Redesigning a three-helix minibinder against a group-specific protein from Bacillota

The target is a group-specific protein from Bacillota, and the sequence shown may be one domain of it. The binder is a minibinder of 64 residues with three helices and a short C-terminal tail. Both chains are numbered sequentially.

Target sequence: MKFYIGSGMKNSRLVQYYAGILKKNGWQQTYDWTVHVNQEVSARDICGYAEAEKQGIADSDAVILLLPAGRGSHVELGMALAWNKKIYLCTSNREDFSIENTVAFYELPQVVRLTGTADENLKRIMEG

Starting binder sequence: MTERERNRRRLREAHARLSEALARLKAAGLSSEESRRRYEALLEPETAVNRGLVENGDPEADRR

Here is the predicted structure of the unmutated complex.
Amino acid sequence: MKFYIGSGMKNSRLVQYYAGILKKNGWQQTYDWTVHVNQEVSARDICGYAEAEKQGIADSDAVILLLPAGRGSHVELGMALAWNKKIYLCTSNREDFSIENTVAFYELPQVVRLTGTADENLKRIMEG
Amino acid sequence: MTERERNRRRLREAHARLSEALARLKAAGLSSEESRRRYEALLEPETAVNRGLVENGDPEADRR
């Protein structure tokens, strides 16, 4: 099973935790953007990273998005929806899916919303 | 300084401390169950700080 994980820039360690567990269970990460988080990025590099991220989503069987997340992760949600990927949208805060906080696209049937601990969410992802 | 700006400053400081603690735990090795549990126990506080940064309009937290 091939996967791509997206989240906010400051959430890279949670991304690495999810990715580590999935790889231990035989899943293949299509692209790891977290390796660049602490590096200075030139304008030239930005486009290359975007192309790699886009290709990582395209190559995946499943797209996993971890809340809290910013604007870039929401663009990734859009690509995953348009390409009919399996989508797991994960949070430890159930209020992210309350009527006051949800995003209309979170509520599409294609999106599997997971509100458990990281370990609970990972178990659900690997079961299904 | 606005309340949001003050909150962002406090949250950035908290994030830096958590990030440093997590980095030290990882550098010491995550081979034992206890070392992994210590590392994992700090992931939730870090996530909560990141949520606060997004809620208070931190541009870097919102970029991705």

The structures and the outcomes described here were all computed, not measured, so every statement about binding is a prediction.

The target site mixes several kinds of chemistry. One part is a loop and helix start that runs from G6 to Y17, with two basic residues, K10 and R13, beside the larger nonpolar and aromatic surfaces of L14 and Y17. A second part is the loop from L67 to G70, which leads into the helix start at R71, G72 and S73. Acidic residues are spread around the site: E53, E76, D96 and D119.

In the starting model, binder helix 1 placed H15 against target K10, and S19 and L22 at target R13. Helix 2 supplied the longest stretch of contacts. There, E40 and L43 lay on target Y17, E46 formed a salt bridge with target R13, T47 rested on target P68, N50 bonded to target K10 and N11, and R51 reached target D96. In helix 3, E60 paired with target K10 and D62 with target R71. The last residue, R64, extended into a pocket containing target Y4, W33, E53 and E76. The starting design served as the first template, and each trial was compared with the template of the moment.

1. Trial 1 made the edit E60D in helix 3. By the score it was level with the template, which stayed as it was. E60 had lain against target K10 and formed a salt bridge with it. D60 kept the negative charge but only grazed target K10 and M9. Aspartate is shorter than glutamate, which probably explains the lost salt bridge, and the unchanged score suggests that this pairing contributed little to predicted affinity.

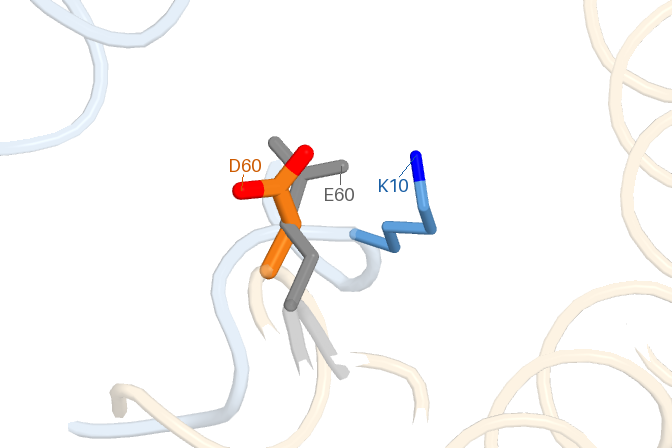
Close-up of E60D, with the old side chain in gray, the new one in orange and target residue K10 in blue. The close-ups each come from a single predicted structure, whose polar contacts are dashed; only those that persist from model to model count as bonds in the text.

2. Trial 2 made the edit Y39R in helix 2. Predicted affinity decreased sharply, and the template was kept. Y39 had sat at the edge of the interface, making slight contact with target R13. With R39 the model no longer placed the binder with confidence, so no new contacts can be read. A likely reason is charge: the edit put a second positive group near target R13, where an uncharged ring had been.

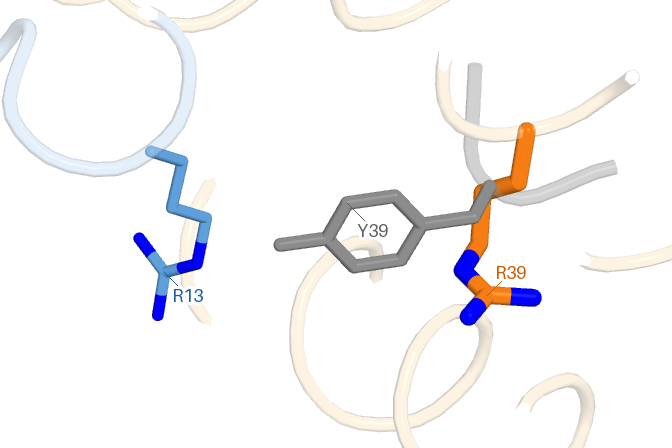
Close-up of Y39R, laid onto the pose of the earlier design, with target residue R13.

3. Trial 3 combined L22F + P45V, one edit in helix 1 and one in helix 2. The pair was superior by the score and became the new template. F22 lay against target R13, as L22 had, while position 45 had no steady target contact before or after. Elsewhere, binder Y39 now rested on target Y17, and binder E44 lost its hydrogen bond to target S92. The larger, aromatic face of F22 may suit the arginine side chain better, but the edits were made together, so the gain cannot be assigned to either one.

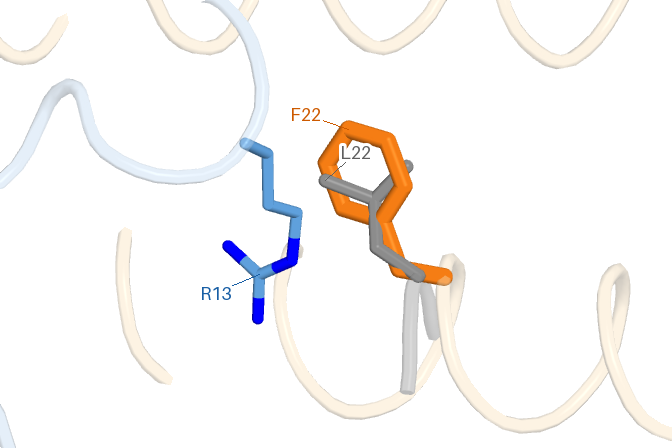
Close-up of L22F, with target residue R13.

4. Trial 4 made the edit S19G in helix 1. It brought no clear change in predicted affinity, and the template stayed. S19 had formed a hydrogen bond to target R13, and G19, having no side chain to offer, only brushed against that residue. Binder H15 gained a side-chain hydrogen bond to the backbone of target K10, while binder R64 lost a backbone-to-backbone bond with target G72. The serine's bond therefore appears to be worth little in this model.

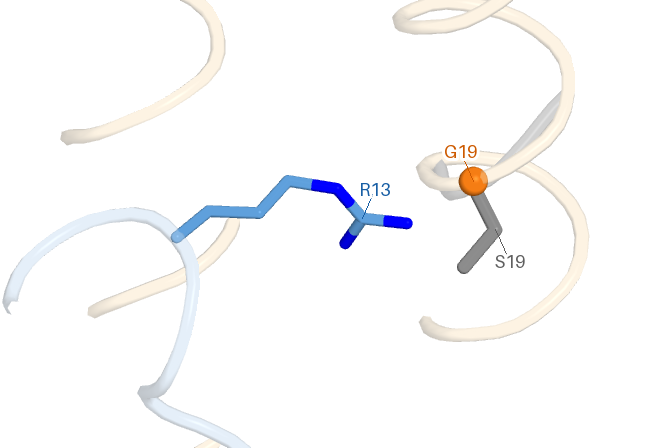
Close-up of S19G, with target residue R13.

5. Trial 5 combined E44K + E46F in helix 2. Predicted affinity decreased greatly, and the template was retained. In the template E44 had no steady target contact, whereas E46 held a salt bridge with target R13. The edited binder was not docked with confidence, so its contacts are unknown. Losing the negative charge opposite target R13 is a plausible cause, but K44 also added a positive charge, and the trial does not separate the two.

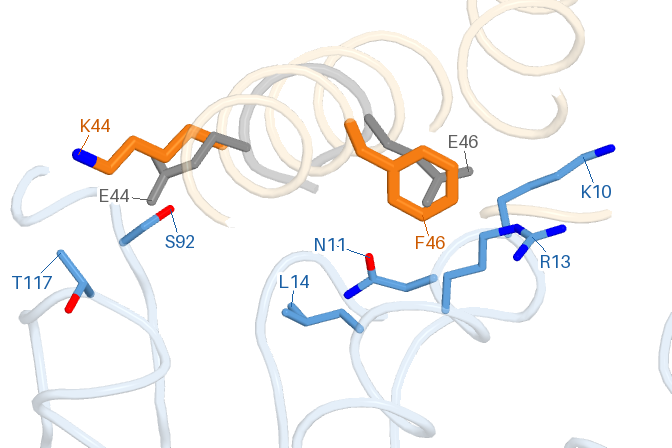
Close-up of E44K + E46F, with target residues K10, N11, R13, L14, S92 and T117.

6. Trial 6 made the edit V54I near the end of helix 2. The variant was superior by the score and replaced the template. V54 had made no steady contact with the target. I54 settled against target P68 and A69. Isoleucine is nonpolar like valine but one carbon larger, and that extra reach probably let it cover this nonpolar patch.

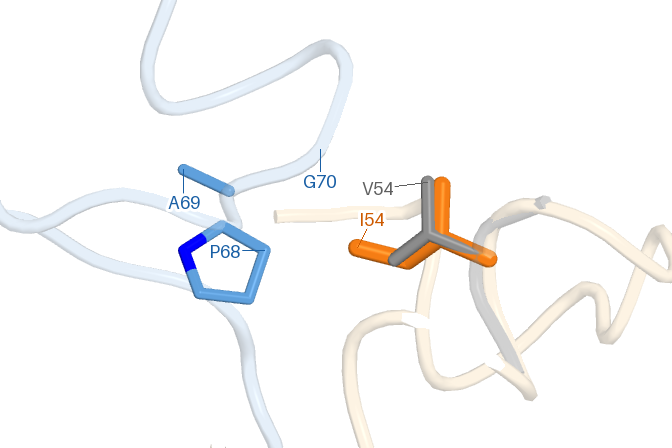
Close-up of V54I, with target residues P68, A69 and G70.

7. Trial 7 made the edit R64L at the C-terminus. It was far inferior by the score, and the template was unchanged. The R64 side chain had bonded to target Y4 and to the backbone of target S7, formed salt bridges with target E53 and E76, and lain against target G8, M9 and W33. Its backbone had also bonded with target G70, G72 and S73. L64 kept only faint contact with target S7, M9 and G72, and neighboring R63 lost its backbone bond with G72. An uncharged leucine cannot pair with the two glutamates, which probably accounts for much of the loss.

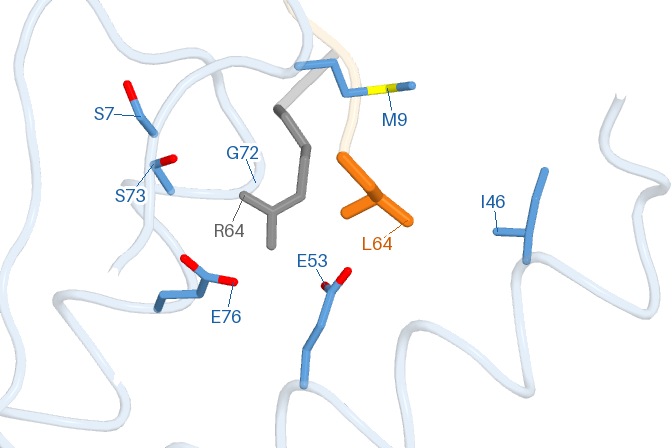
Close-up of R64L, with target residues S7, M9, I46, E53, G72, S73 and E76.

8. Trial 8 made the edit R64E at the same position. Here too predicted affinity fell by a large margin, and the template remained. E64 had no steady contact with the target, so the whole set of R64 interactions was gone, along with the backbone bond between binder R63 and target G72. The likely reason is repulsion, since the edit brought a negative charge to a pocket that already holds target E53 and E76.

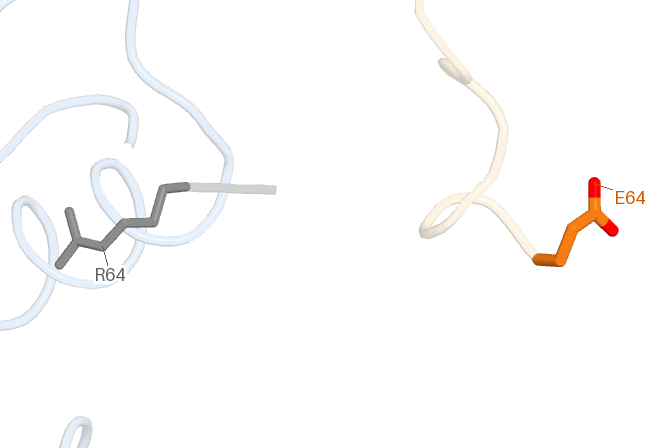
Close-up of R64E, with the old binder laid onto the new pose; no target residue is close enough to be drawn.

9. Trial 9 made the edit Y39M in helix 2. The score barely distinguished it from the template, which was kept. Y39 had rested on target Y17, and M39 did the same. Binder E60 also came to lie against target M9. Tyrosine and methionine are both uncharged and able to cover an aromatic surface, which may be why the exchange cost nothing clear, in contrast to the arginine of trial 2.

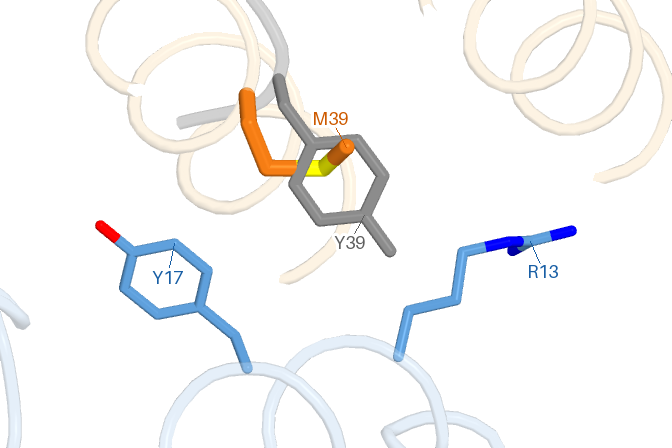
Close-up of Y39M, with target residues R13 and Y17.

10. Trial 10 made the edit D58N in the loop before helix 3. It was inferior by the score, and the template stayed in place. D58 had only skimmed target K10, and N58 had no steady contact. Binder L53 also left target K10, and D62 lost its backbone bond and its packing with target R71. Binder E40 gained a bond to the backbone of target A118, and R63 gained contact with target M9. Removing a negative charge near target K10 may have weakened a favorable attraction, though the direct contact was slight to begin with.

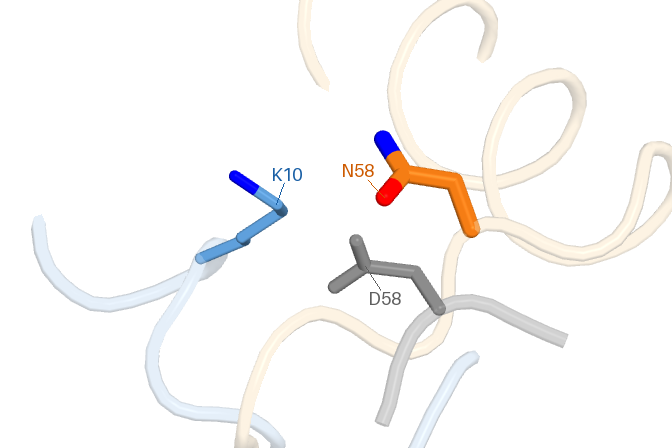
Close-up of D58N, with target residue K10.

11. Trial 11 made the edit T47W in helix 2. Predicted affinity decreased markedly, and the template was not replaced. T47 had rested on target P68. W47 made more contacts of its own, lying against target L14, C90, T91 and S92 and bonding to the backbone of target L67, and binder R51 gained a bond to target T91. Three contacts vanished elsewhere: binder S19 with target R13, R36 with D119, and Y39 with Y17. Tryptophan is much larger than threonine, so it probably forced its neighbors to shift.

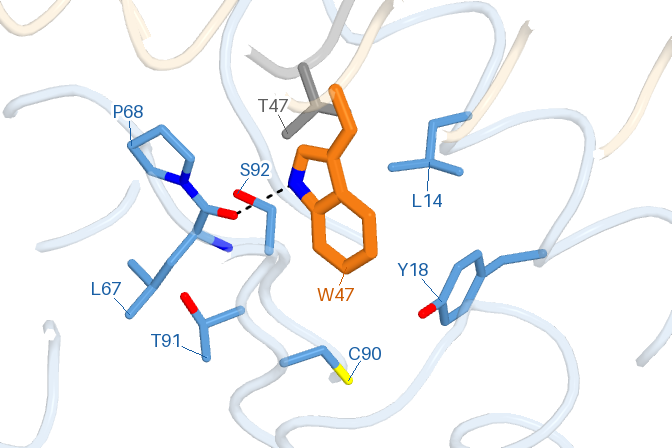
Close-up of T47W, with target residues L14, Y18, L67, P68, C90, T91 and S92.

12. Trial 12 made the edit R64H at the C-terminus. It was inferior by the score, though less severely than leucine or glutamate at this position, and the template held. H64 kept its side-chain bond to the backbone of target S7, its packing on target M9 and W33, and its backbone bonds with target S73. It met target E53 through a hydrogen bond instead of a salt bridge, and lost target Y4 and E76. Histidine is shorter than arginine, which probably explains the partial hold.

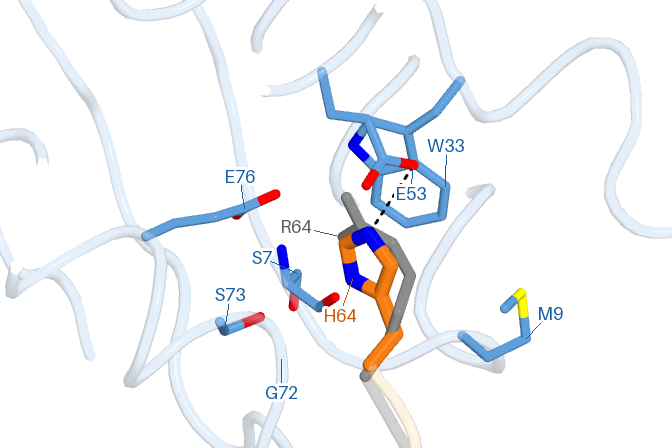
Close-up of R64H, with target residues S7, M9, W33, E53, G72, S73 and E76.

13. Trial 13 made the edit R64N, again at the last residue. Predicted affinity decreased, and the template was carried on. N64 still bonded to the backbone of target S7, lay against target G8 and M9, and kept its backbone bonds with target S73. Contact with target Y4, W33, E53 and E76 was lost. Asparagine is polar but short and uncharged, so it could plausibly serve the pocket's entrance but not the acidic residues.

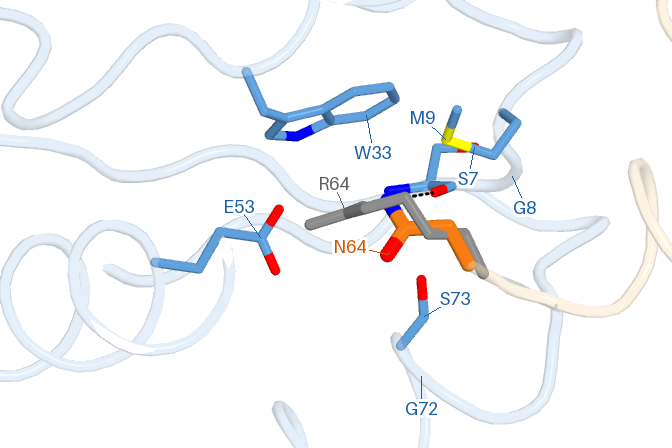
Close-up of R64N, with target residues S7, G8, M9, W33, E53, G72 and S73.

14. Trial 14 made the edit L43F in helix 2. It scored about level with the template, which stayed. L43 had lain against target R13, L14 and Y17, and F43 touched the same three residues. The one recorded loss was the contact between binder Y39 and target Y17. Both side chains are nonpolar, which fits the similar result.

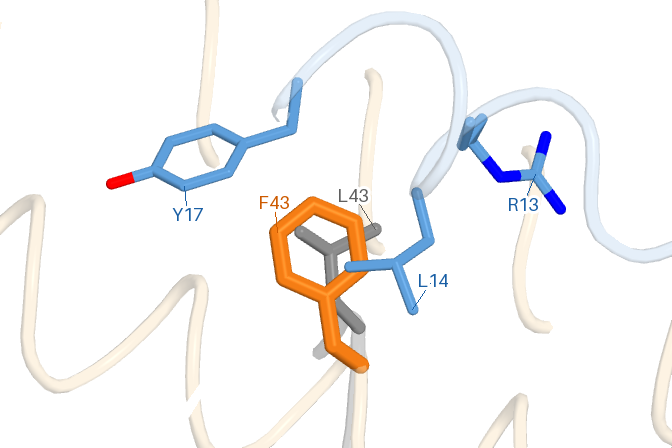
Close-up of L43F, with target residues R13, L14 and Y17.

15. Trial 15 made the edit R51L in helix 2. The result was far inferior by the score, and the template was kept. R51 had lain against target P68 and N93 and formed a salt bridge with target D96. L51 kept only the P68 contact. Two more interactions disappeared: binder R36 with target D119, and binder R64 with target Y4. Leucine has no charge to offer D96, which is probably central to the loss.

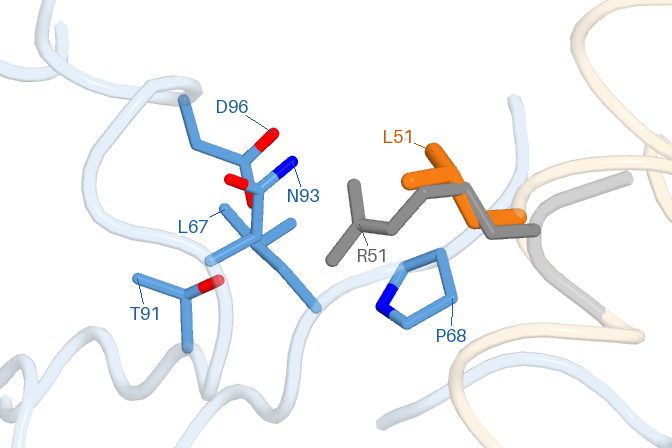
Close-up of R51L, with target residues L67, P68, T91, N93 and D96.

16. Trial 16 made the edit E40S in helix 2. No clear change in predicted affinity followed, and the template stood. E40 had bonded to target Y17 and lain against it, but its negative charge was also close to that of target D119. S40 only touched Y17 lightly. The edit removed an unfavorable pairing of like charges and good contacts together, and these effects may have roughly cancelled.

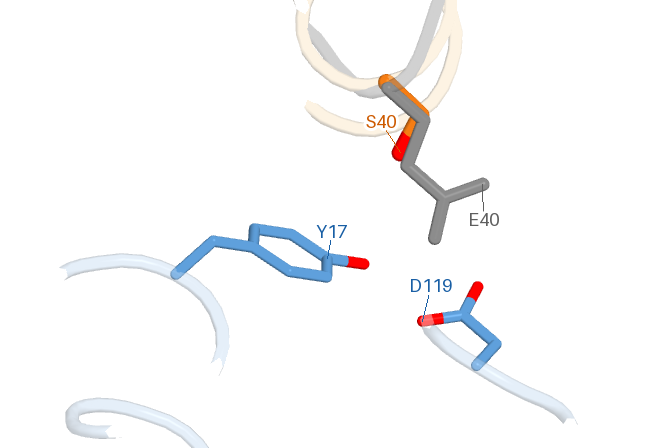
Close-up of E40S, with target residues Y17 and D119.

17. Trial 17 combined E46W + D62E, in helices 2 and 3. Predicted affinity dropped heavily, and the template was left alone. E46 had formed a salt bridge with target R13, and D62 had paired with target R71 through both side chain and backbone. The edited binder had no reliable placement in the model. W46 gave up a negative charge while E62 kept one, so the loss at position 46 is a reasonable suspect, but the trial does not isolate it.

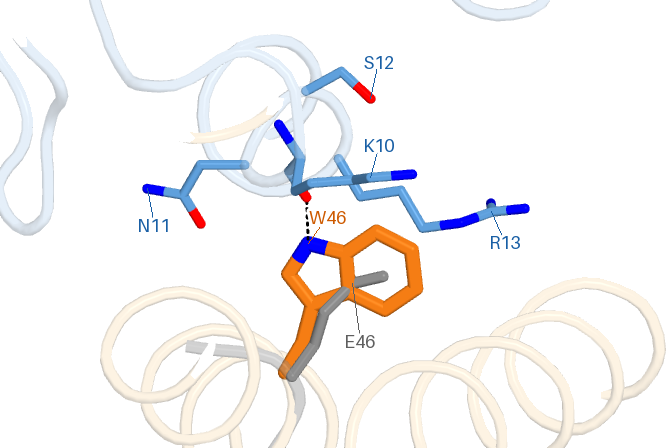
Close-up of E46W, with target residues K10, N11, S12 and R13.

18. Trial 18 made the edit E40R in helix 2. It was superior by the score and became the template. R40 still lay against target Y17, without the earlier hydrogen bond, and formed a salt bridge with target D119. Binder R36 gave up its own salt bridge with D119. Replacing a like charge with an opposite one probably explains the gain, and it fits trial 16, where serine removed the clash but supplied no attraction.

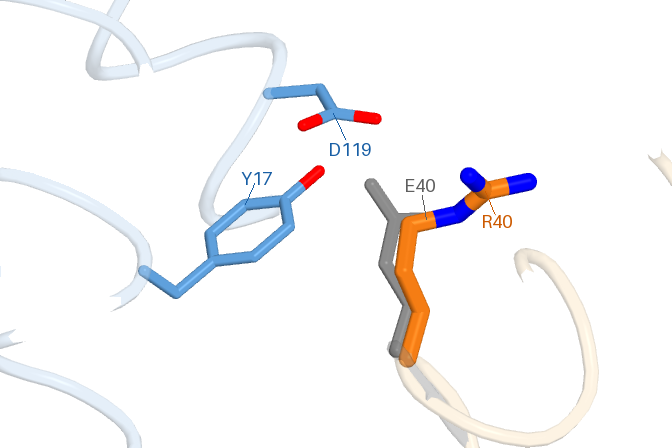
Close-up of E40R, with target residues Y17 and D119.

19. Trial 19 made the edit L43F once more, now beside R40. This time it was inferior by the score, and the template was retained. F43 again touched target R13, L14 and Y17, and binder Y39 again lost target Y17. Binder H15 gained a bond to the backbone of target K10, and E60 gained contact with target M9. These contacts do not explain why the edit fared worse here than in trial 14.

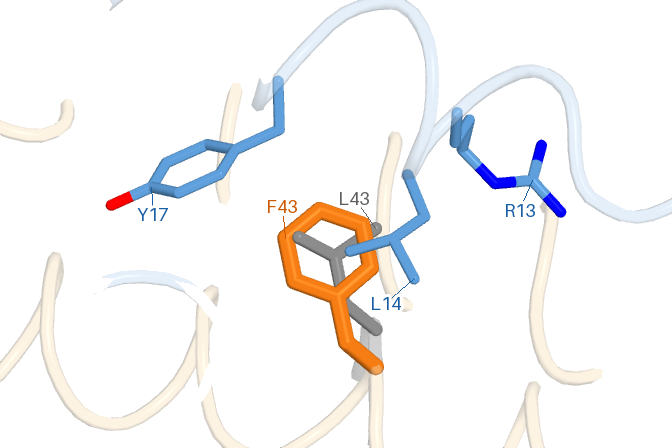
Close-up of L43F on the later template, with target residues R13, L14 and Y17.

The best design overall was therefore the template from trial 18, which carries L22F, P45V, V54I and E40R. Its predicted affinity was far higher than that of the starting design, and its interface was modelled with confidence.

Final binder sequence: MTERERNRRRLREAHARLSEAFARLKAAGLSSEESRRRYRALLEVETAVNRGLIENGDPEADRR

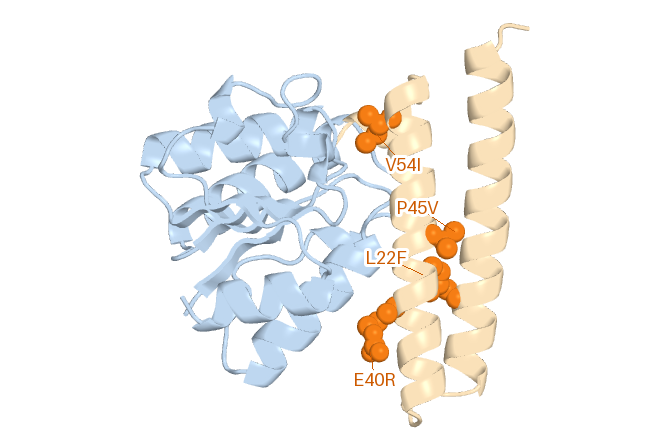
The whole final complex, with the target in pale blue, the binder in pale orange and the side chains that differ from the start as orange spheres.

Taken together, the predictions favor a binder that matches this target's charges and covers its small nonpolar patches. The clearest demand is at position 64, where a long, positively charged arginine reaches target E53 and E76. Histidine and asparagine kept part of that network and scored lower, while leucine and glutamate lost nearly all of it and scored far lower. Arginine is also favored at position 51, facing target D96, and at position 40, facing target D119, where serine was no better than glutamate.

Near target R13, the predictions favor keeping E46, although both trials that replaced it carried a second edit. Position 39 accepted tyrosine or methionine against target Y17 but not arginine. At position 54, isoleucine was preferred to valine beside target P68 and A69. Phenylalanine at position 22 is favored only in company with valine at 45. Leucine remains the safer choice at position 43, since phenylalanine was neutral once and worse once.

Some contacts mattered less than they appeared to: shortening E60 or removing the S19 side chain made no clear difference. The main things to avoid are a negative charge near target E53 and E76, a positive charge at position 39 near target R13, loss of the aspartate at position 58, and a bulky tryptophan at position 47, where new contacts came at the expense of established ones.